User: The target is a YidB family protein from an unclassified Synechococcus, possibly one domain of it: MDLLNSLIGGVVSAVAGDKAPALNQFIESNGGVNGLSEKFRSGGMAETFSSWVSTGDNAAITAQQVQAVMGNAQVQEMARKMGVDPAMASDFIAKALPQVIDQLTPQGKLN

The starting binder is this nanobody, numbered sequentially: QVQLVESGGGLVQAGGTLKLSCAASGSISSLSYVAWYRQAPGKQRELVASIFNGRYIRYADSVKGRFTISKDNAENTLYLRMNSLKPEDTAVYYCKAKKLEGYATKAYWGQGTQVTVSS

A model of the two together, with the target as the first chain:
């Protein structure tokens, strides 16, 4: 069953438009919503990620925080797929990822 | 700033139809997300239907095929048409919107409108 990939595809297209393939692959390569949750916990940003999951306000994240949590390799690969420099890729993820996580968790919880 | 006001709730017999309205103050075209949630007594608030970025529509499995969400941008109003109502649909129905403000997102909720479906 690939329900997670189906949900991600629809939501990512609505957020990212023509950048959707790059963002979709970024999310999938990091283990989807649950894998990303683990990365943000490990990076000390569990509360920020939890705000995106909850049904309330979404906290902002900076491009620098994205790079710190995801690491240089992930950001550089995203930048390559988008055709932009790593700073622009990090900024795009900072804007798009909270919206995607929010839409994938409409009930305010993971799974 | 967004304010949401629900209307159209009430008492209806099973099998009946209701149409809920949610009037938004402000520009609903600037909202990234609009939705209907519901909460029955003693239960968690749950998503019923949503429109994301004006085009991605989702329904809860329990209402799919019976409920229709729509938005009228000229009137800044979100609708939920509820057909084939069941007693299990009894709940307070809440309108929700989210607005992207920089890199943060603000959530707005209405006060709710009661829907009661009698058998």
């Amino acid at each position: 069953m690939d329900l997670l990939n189906s949900l991600i595809g629809g939501v990512v297209s609505a957020v990212a438009g023509d950048k959707a393939p790059a963002l979709n692959q970024f999310i999938e390569s990091n283990g989807g919503v649950n894998g990303l949750s683990e990365k943000f916990r490990s990076g000390g940003m569990a509360e920020t990620f939890s705000s995106w999951v909850s049904t309330g306000d979404n906290a902002a994240i900076t491009a620098q925080q994205v790079q710190a949590v995801m690491g240089n390799a992930q950001v550089q690969e995203m930048a390559r797929k988008m055709g932009v420099d790593p700073a622009m890729a990090s900024d795009f993820i900072a804007k798009a990822l909270p919206q995607v996580i929010d839409q994938l968790t409409p009930q305010g919880k993971l799974n | 700033q967004v304010q949401l006001v629900e209307s159209g709730g009430g008492l209806v017999q099973a099998g009946g139809t209701l149409k809920l309205s949610c009037a938004a103050s402000g520009s609903i075209s600037s909202l990234s997300y609009v939705a209907w949630y519901r909460q029955a007594p003693g239960k968690q608030r749950e998503l019923v239907a949503s429109i994301f970025n004006g085009r991605y529509i989702r329904y809860a499995d329990s209402v799919k095929g019976r409920f229709t969400i729509s938005k009228d941008n000229a009137e800044n109003t979100l609708y939920l048409r509820m057909n084939s109502l069941k007693p299990e649909d009894t709940a307070v129905y809440y309108c929700k919107a989210k607005k992207l403000e920089g890199y943060a997102t603000k959530a707005y909720w209405g006060q709710g409108t009661q829907v009661t479906v009698s058998s």

How does it sit?

Advisor: Its CDR2 lies against the target's helical Gly10, Val11, Ala14, Val15 and Gln103. CDR3 follows the target's loop from Thr55 to Ala60 and reaches helical residues from Asp91 to Asp102, while framework Tyr37 and Leu47 meet target Pro106. All structures and outcomes here are computed predictions, judged at the interface, rather than measurements.

User: What happens with binder threonine in place of Ser32, arginine in place of Tyr33, proline in place of Tyr56 and leucine in place of Gly102?

Advisor: This mutant comes out far behind in the prediction, with no reliable placement. Binder Tyr33 originally touches target Gln103, and Tyr56 covers target Gly10 and Val11; the other positions lack steady contacts. Proline may distort CDR2, but no swap is isolated.

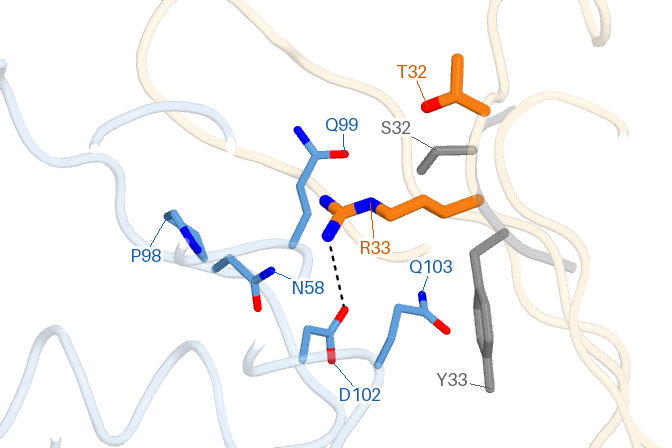
Arginine in place of Tyr33 and threonine in place of Ser32 near target Gln103, with old side chains gray, new ones orange and target residues blue. The close-ups each come from a single predicted structure, whose polar contacts are dashed; some don't hold up in repeat predictions, and the text doesn't count them.

User: And leucine in place of Phe52, in CDR2?

Advisor: It comes out level. Leucine keeps target Ala14 and Gln103 and trades Val15 for Val11, so a smaller hydrophobic group seems sufficient.

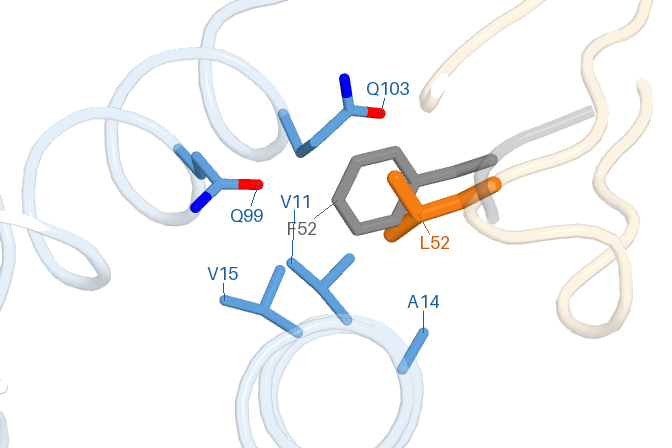
Leucine in place of Phe52, with target Val11, Ala14, Val15 and Gln103.

User: Tryptophan in place of neighboring Asn53?

Advisor: The prediction hardly moves. A hydrogen bond to the backbone of target Ala14 gives way to one with target Gln99, apparently an even exchange.

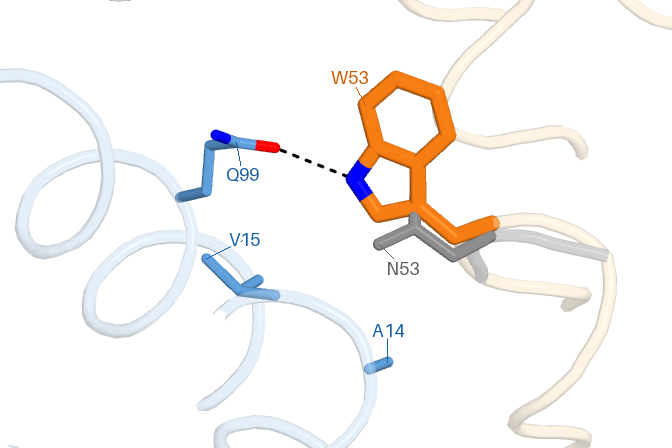
Tryptophan in place of Asn53, with target Ala14, Val15 and Gln99.

User: What about tyrosine in place of Leu100, in CDR3?

Advisor: The two designs are about even. Tyrosine rests on target Gln99 as leucine does and adds hydrogen bonds to target Asp102 and Gln103, without evident benefit.

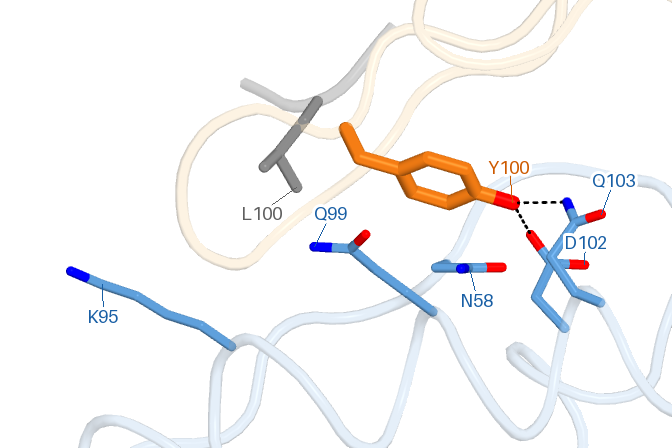
Tyrosine in place of Leu100, with target Gln99, Asp102 and Gln103.

User: Isoleucine in place of CDR3's Tyr103?

Advisor: That comes out behind. Tyrosine spans target Ala60, Asp91, Ala94 and Lys95 and hydrogen-bonds to Asp91. Isoleucine retains only Ala60, probably because it is shorter and has no polar tip.

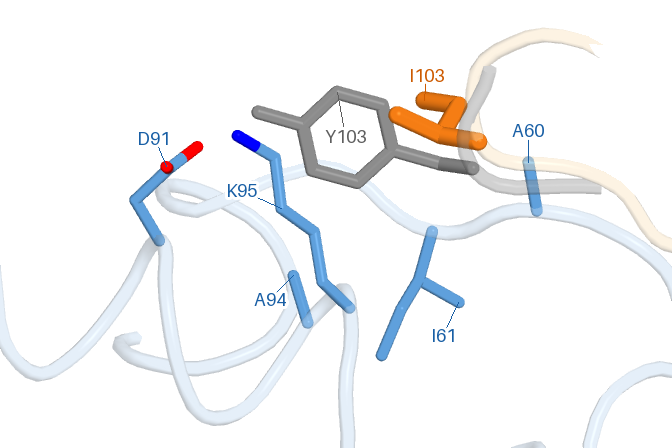
Isoleucine in place of Tyr103, with target Ala60, Asp91, Ala94 and Lys95.

User: Take binder proline in place of Phe52, leucine in place of Tyr56, isoleucine in place of Leu100 and histidine in place of Tyr103.

Advisor: The mutant falls far behind, and its position on the target is uncertain. The replaced residues all make contacts, across both CDR2 and CDR3, so the cause cannot be narrowed down.

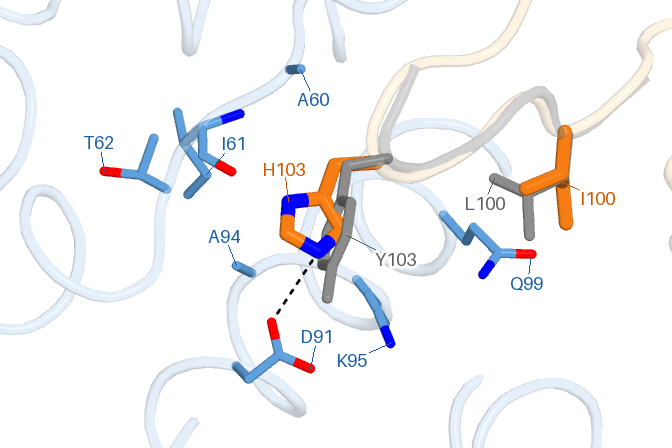
Histidine in place of Tyr103 and isoleucine in place of Leu100, with target Asp91, Lys95 and Gln99.

User: How about binder tyrosine in place of Asn53, tryptophan in place of both Arg58 and Lys98, and phenylalanine in place of Gly102?

Advisor: It lands far behind, without a dependable docking. The swaps remove side chains that hydrogen-bond to target Ala14, Gln103, Gly56 and Asn58, along with Lys98's salt bridge to target Asp102. So many bulky rings may also crowd the interface.

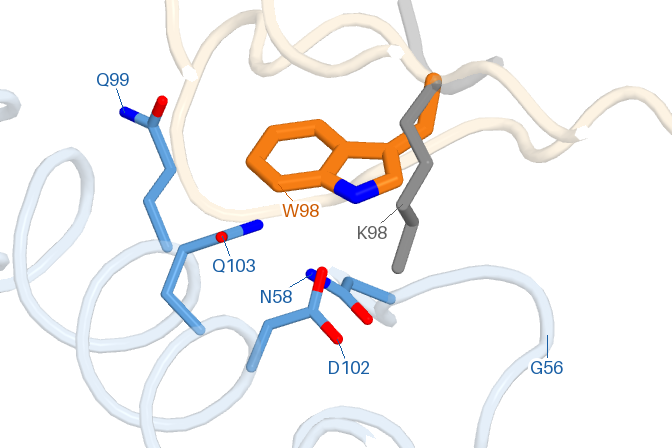
Tryptophan in place of Lys98, laid onto the earlier design's pose, with target Gly56, Asn58 and Asp102.

User: Asparagine in place of Lys98, alone?

Advisor: This comes out ahead in the prediction and becomes the working design. Lysine's salt bridge and its bonds to target Gly56 and Asn58 give way to a hydrogen bond with target Asp102, and binder Tyr103 leaves target Ala60. Those contacts don't explain the gain.

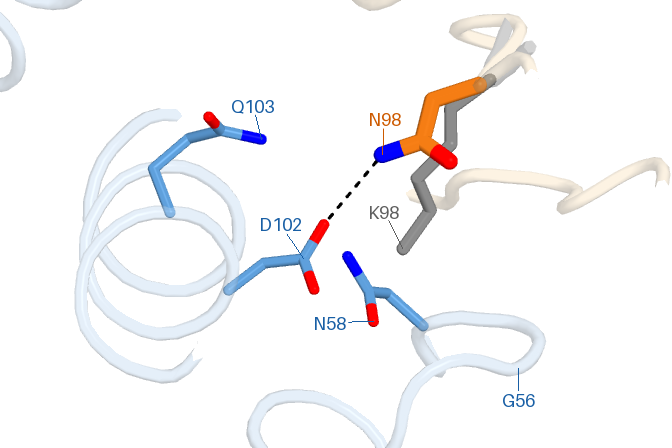
Asparagine in place of Lys98, with target Gly56, Asn58 and Asp102.

User: Tyrosine in place of CDR2's Arg58?

Advisor: It comes out behind the working design. Tyrosine still touches target Pro106 but bonds to target Gln107 instead of the Gln103 backbone. Binder Tyr37 also loses its bond to the Pro106 backbone. These backbone anchors may be what matters.

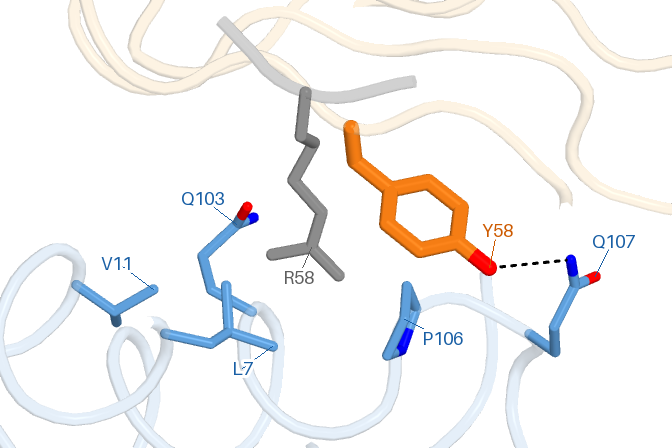
Tyrosine in place of Arg58, with target Gln103, Pro106 and Gln107.

User: Phenylalanine in place of binder Leu100?

Advisor: The prediction puts it far behind, with no trustworthy placement to succeed leucine's contact with target Gln99. Size alone is a poor explanation, since tyrosine is tolerated. Its hydroxyl may suit these polar surroundings, though that mutant also has Lys98 rather than asparagine.

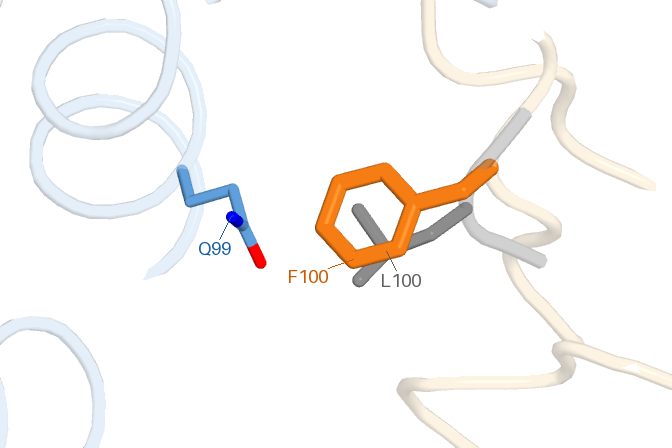
Phenylalanine in place of Leu100, with target Gln99.

User: What about binder serine in place of Tyr33, aspartate in place of Arg55, phenylalanine in place of Tyr56 and lysine in place of Asn98?

Advisor: Together they come out ahead, giving a new working design. Phe56 covers target Gly10, Val11 and Ala14, a nonpolar patch suited to its ring, where tyrosine in the preceding working design reaches only Gly10. Lys98 recovers its salt bridge and hydrogen bonds. Ser33 only grazes target Gln103, and position 55 still has no steady contact. No single swap can take the credit.

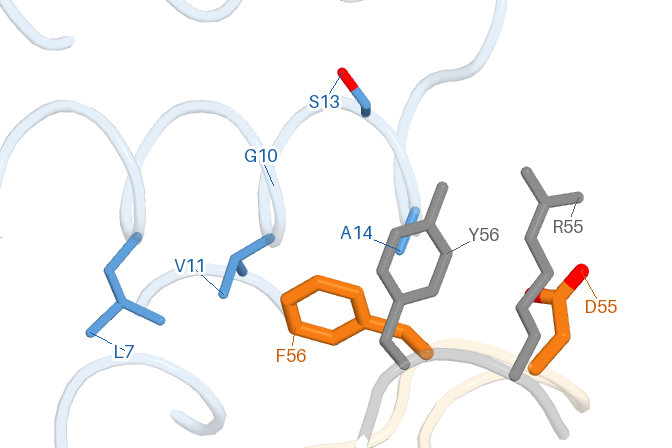
Phenylalanine in place of Tyr56 and aspartate in place of Arg55, with target Gly10, Val11 and Ala14.

User: And binder tyrosine in place of Phe52, leucine in place of Phe56, glutamate in place of Gly102 and tryptophan in place of Tyr103?

Advisor: This mutant trails by a wide margin. Tyr52 keeps its contacts, but Leu56 loses target Gly10, Glu102 finds no steady partner, and Trp103 holds only target Lys95. Binder Arg58 and Leu100 also leave target Leu7 and Gln99. The thinner packing seems to outweigh new hydrogen bonds from binder Arg58 and Thr105.

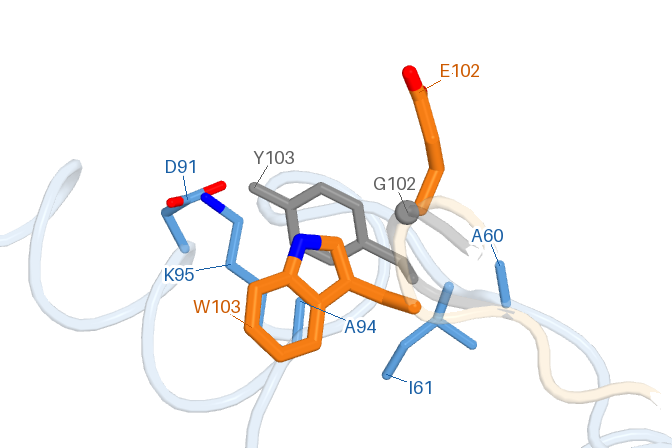
Tryptophan in place of Tyr103 and glutamate in place of Gly102, with target Ala60, Asp91 and Lys95.

User: Try binder lysine in place of both Arg58 and Ala104, valine in place of Gly102 and serine in place of Thr105.

Advisor: The result is roughly a tie. Lys58 preserves arginine's contact with target Leu7 and its bond to the Gln103 backbone. Val102 only brushes target Lys95, Lys104 settles against target Ala60, and Ser105 holds target Asn58 as threonine does.

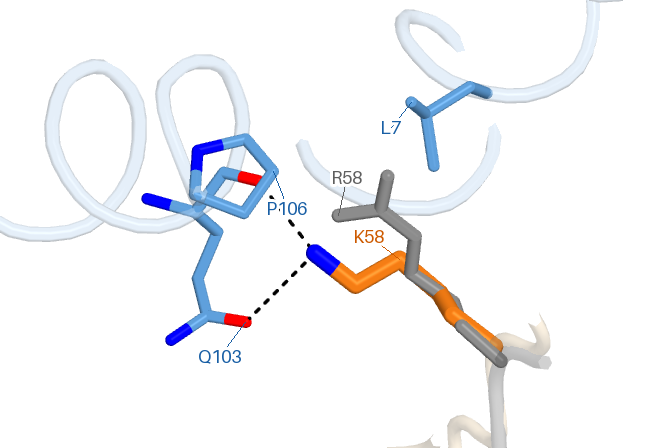
Lysine in place of Arg58, with target Leu7, Gln103 and Pro106.

User: What of binder tyrosine in place of both Phe52 and Phe56, asparagine in place of Tyr103 and serine in place of Ala107?

Advisor: It comes out level. Both rings keep their packing, and Tyr56 and Ser107 add bonds to the backbones of target Val11 and Gly56, respectively. Asn103 keeps target Ala60 and Lys95 but loses Asp91 and Ala94, while binder Asn53, Lys96 and Lys98 also shed contacts. Gains and losses may cancel.

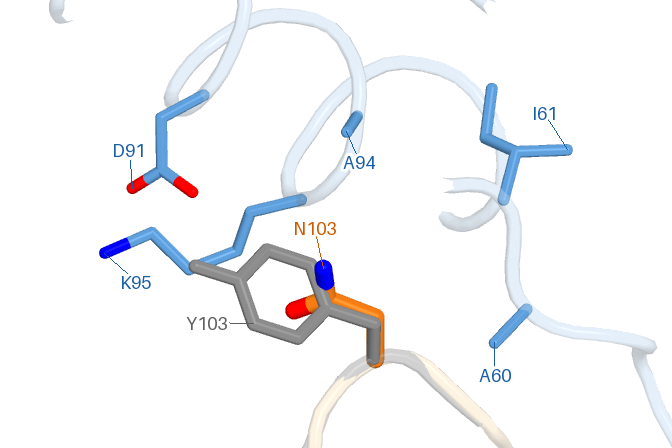
Asparagine in place of Tyr103, with target Ala60, Asp91, Ala94 and Lys95.

User: Aspartate in place of binder Tyr103?

Advisor: That mutant comes out behind. Aspartate barely reaches target Ala60 and Lys95 and loses the bond to target Asp91, which may also repel its negative charge.

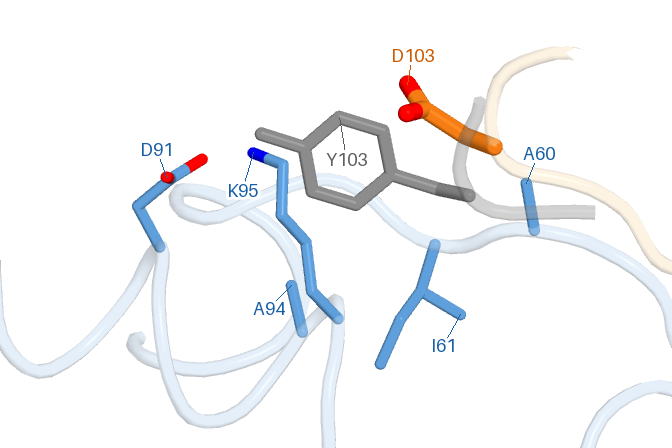
Aspartate in place of Tyr103, with target Ala60, Asp91 and Lys95.

User: Serine in place of CDR3's Thr105, alone?

Advisor: It comes out ahead and is carried forward. The backbone pairing with target Asn58 persists, and threonine's packing there becomes another hydrogen bond. Binder Ala104 settles onto target Ala60, while Lys98 loses packing on target Asp102 but keeps the salt bridge. Dropping the methyl group may let the loops fit more closely, although the earlier combination containing this swap shows no gain.

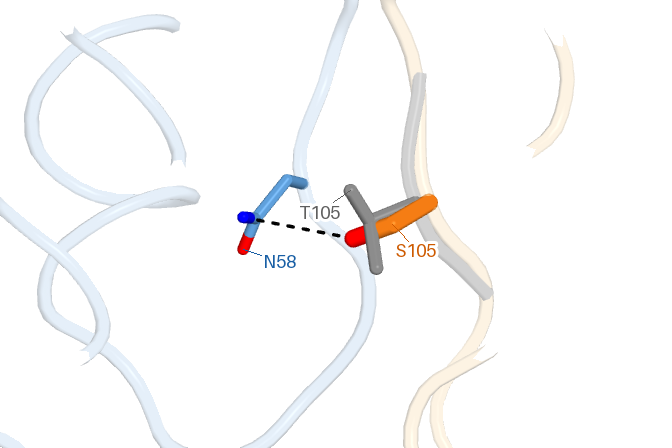
Serine in place of Thr105, with target Asn58.

User: Which design is best overall?

Advisor: That mutant, far ahead of the start in the prediction and with a confidently modelled interface. It carries Ser33, Asp55, Phe56 and Ser105, with Lys98 restored: QVQLVESGGGLVQAGGTLKLSCAASGSISSLSSVAWYRQAPGKQRELVASIFNGDFIRYADSVKGRFTISKDNAENTLYLRMNSLKPEDTAVYYCKAKKLEGYASKAYWGQGTQVTVSS

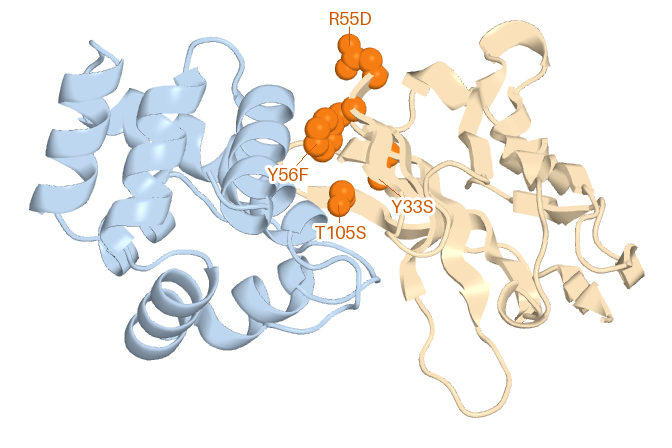
The final complex, with the target pale blue, the binder pale orange and side chains that differ from the start as orange spheres.

User: So what does this target want from a binder?

Advisor: The predictions favor hydrophobic side chains at binder positions 52 and 56, over the target's Gly10 to Val15 patch, and arginine or perhaps lysine at 58 to hold the Gln103 backbone. In CDR3 they favor tyrosine at 103, reaching target Asp91, and serine at 105, beside target Asn58. Lysine or asparagine at 98 can engage target Asp102, and leucine or tyrosine at 100 can cover target Gln99.

They disfavor tyrosine at 58, phenylalanine at 100, and isoleucine or aspartate at 103. CDR2 prolines and clusters of new bulky rings also look risky, though that evidence comes only from combined swaps.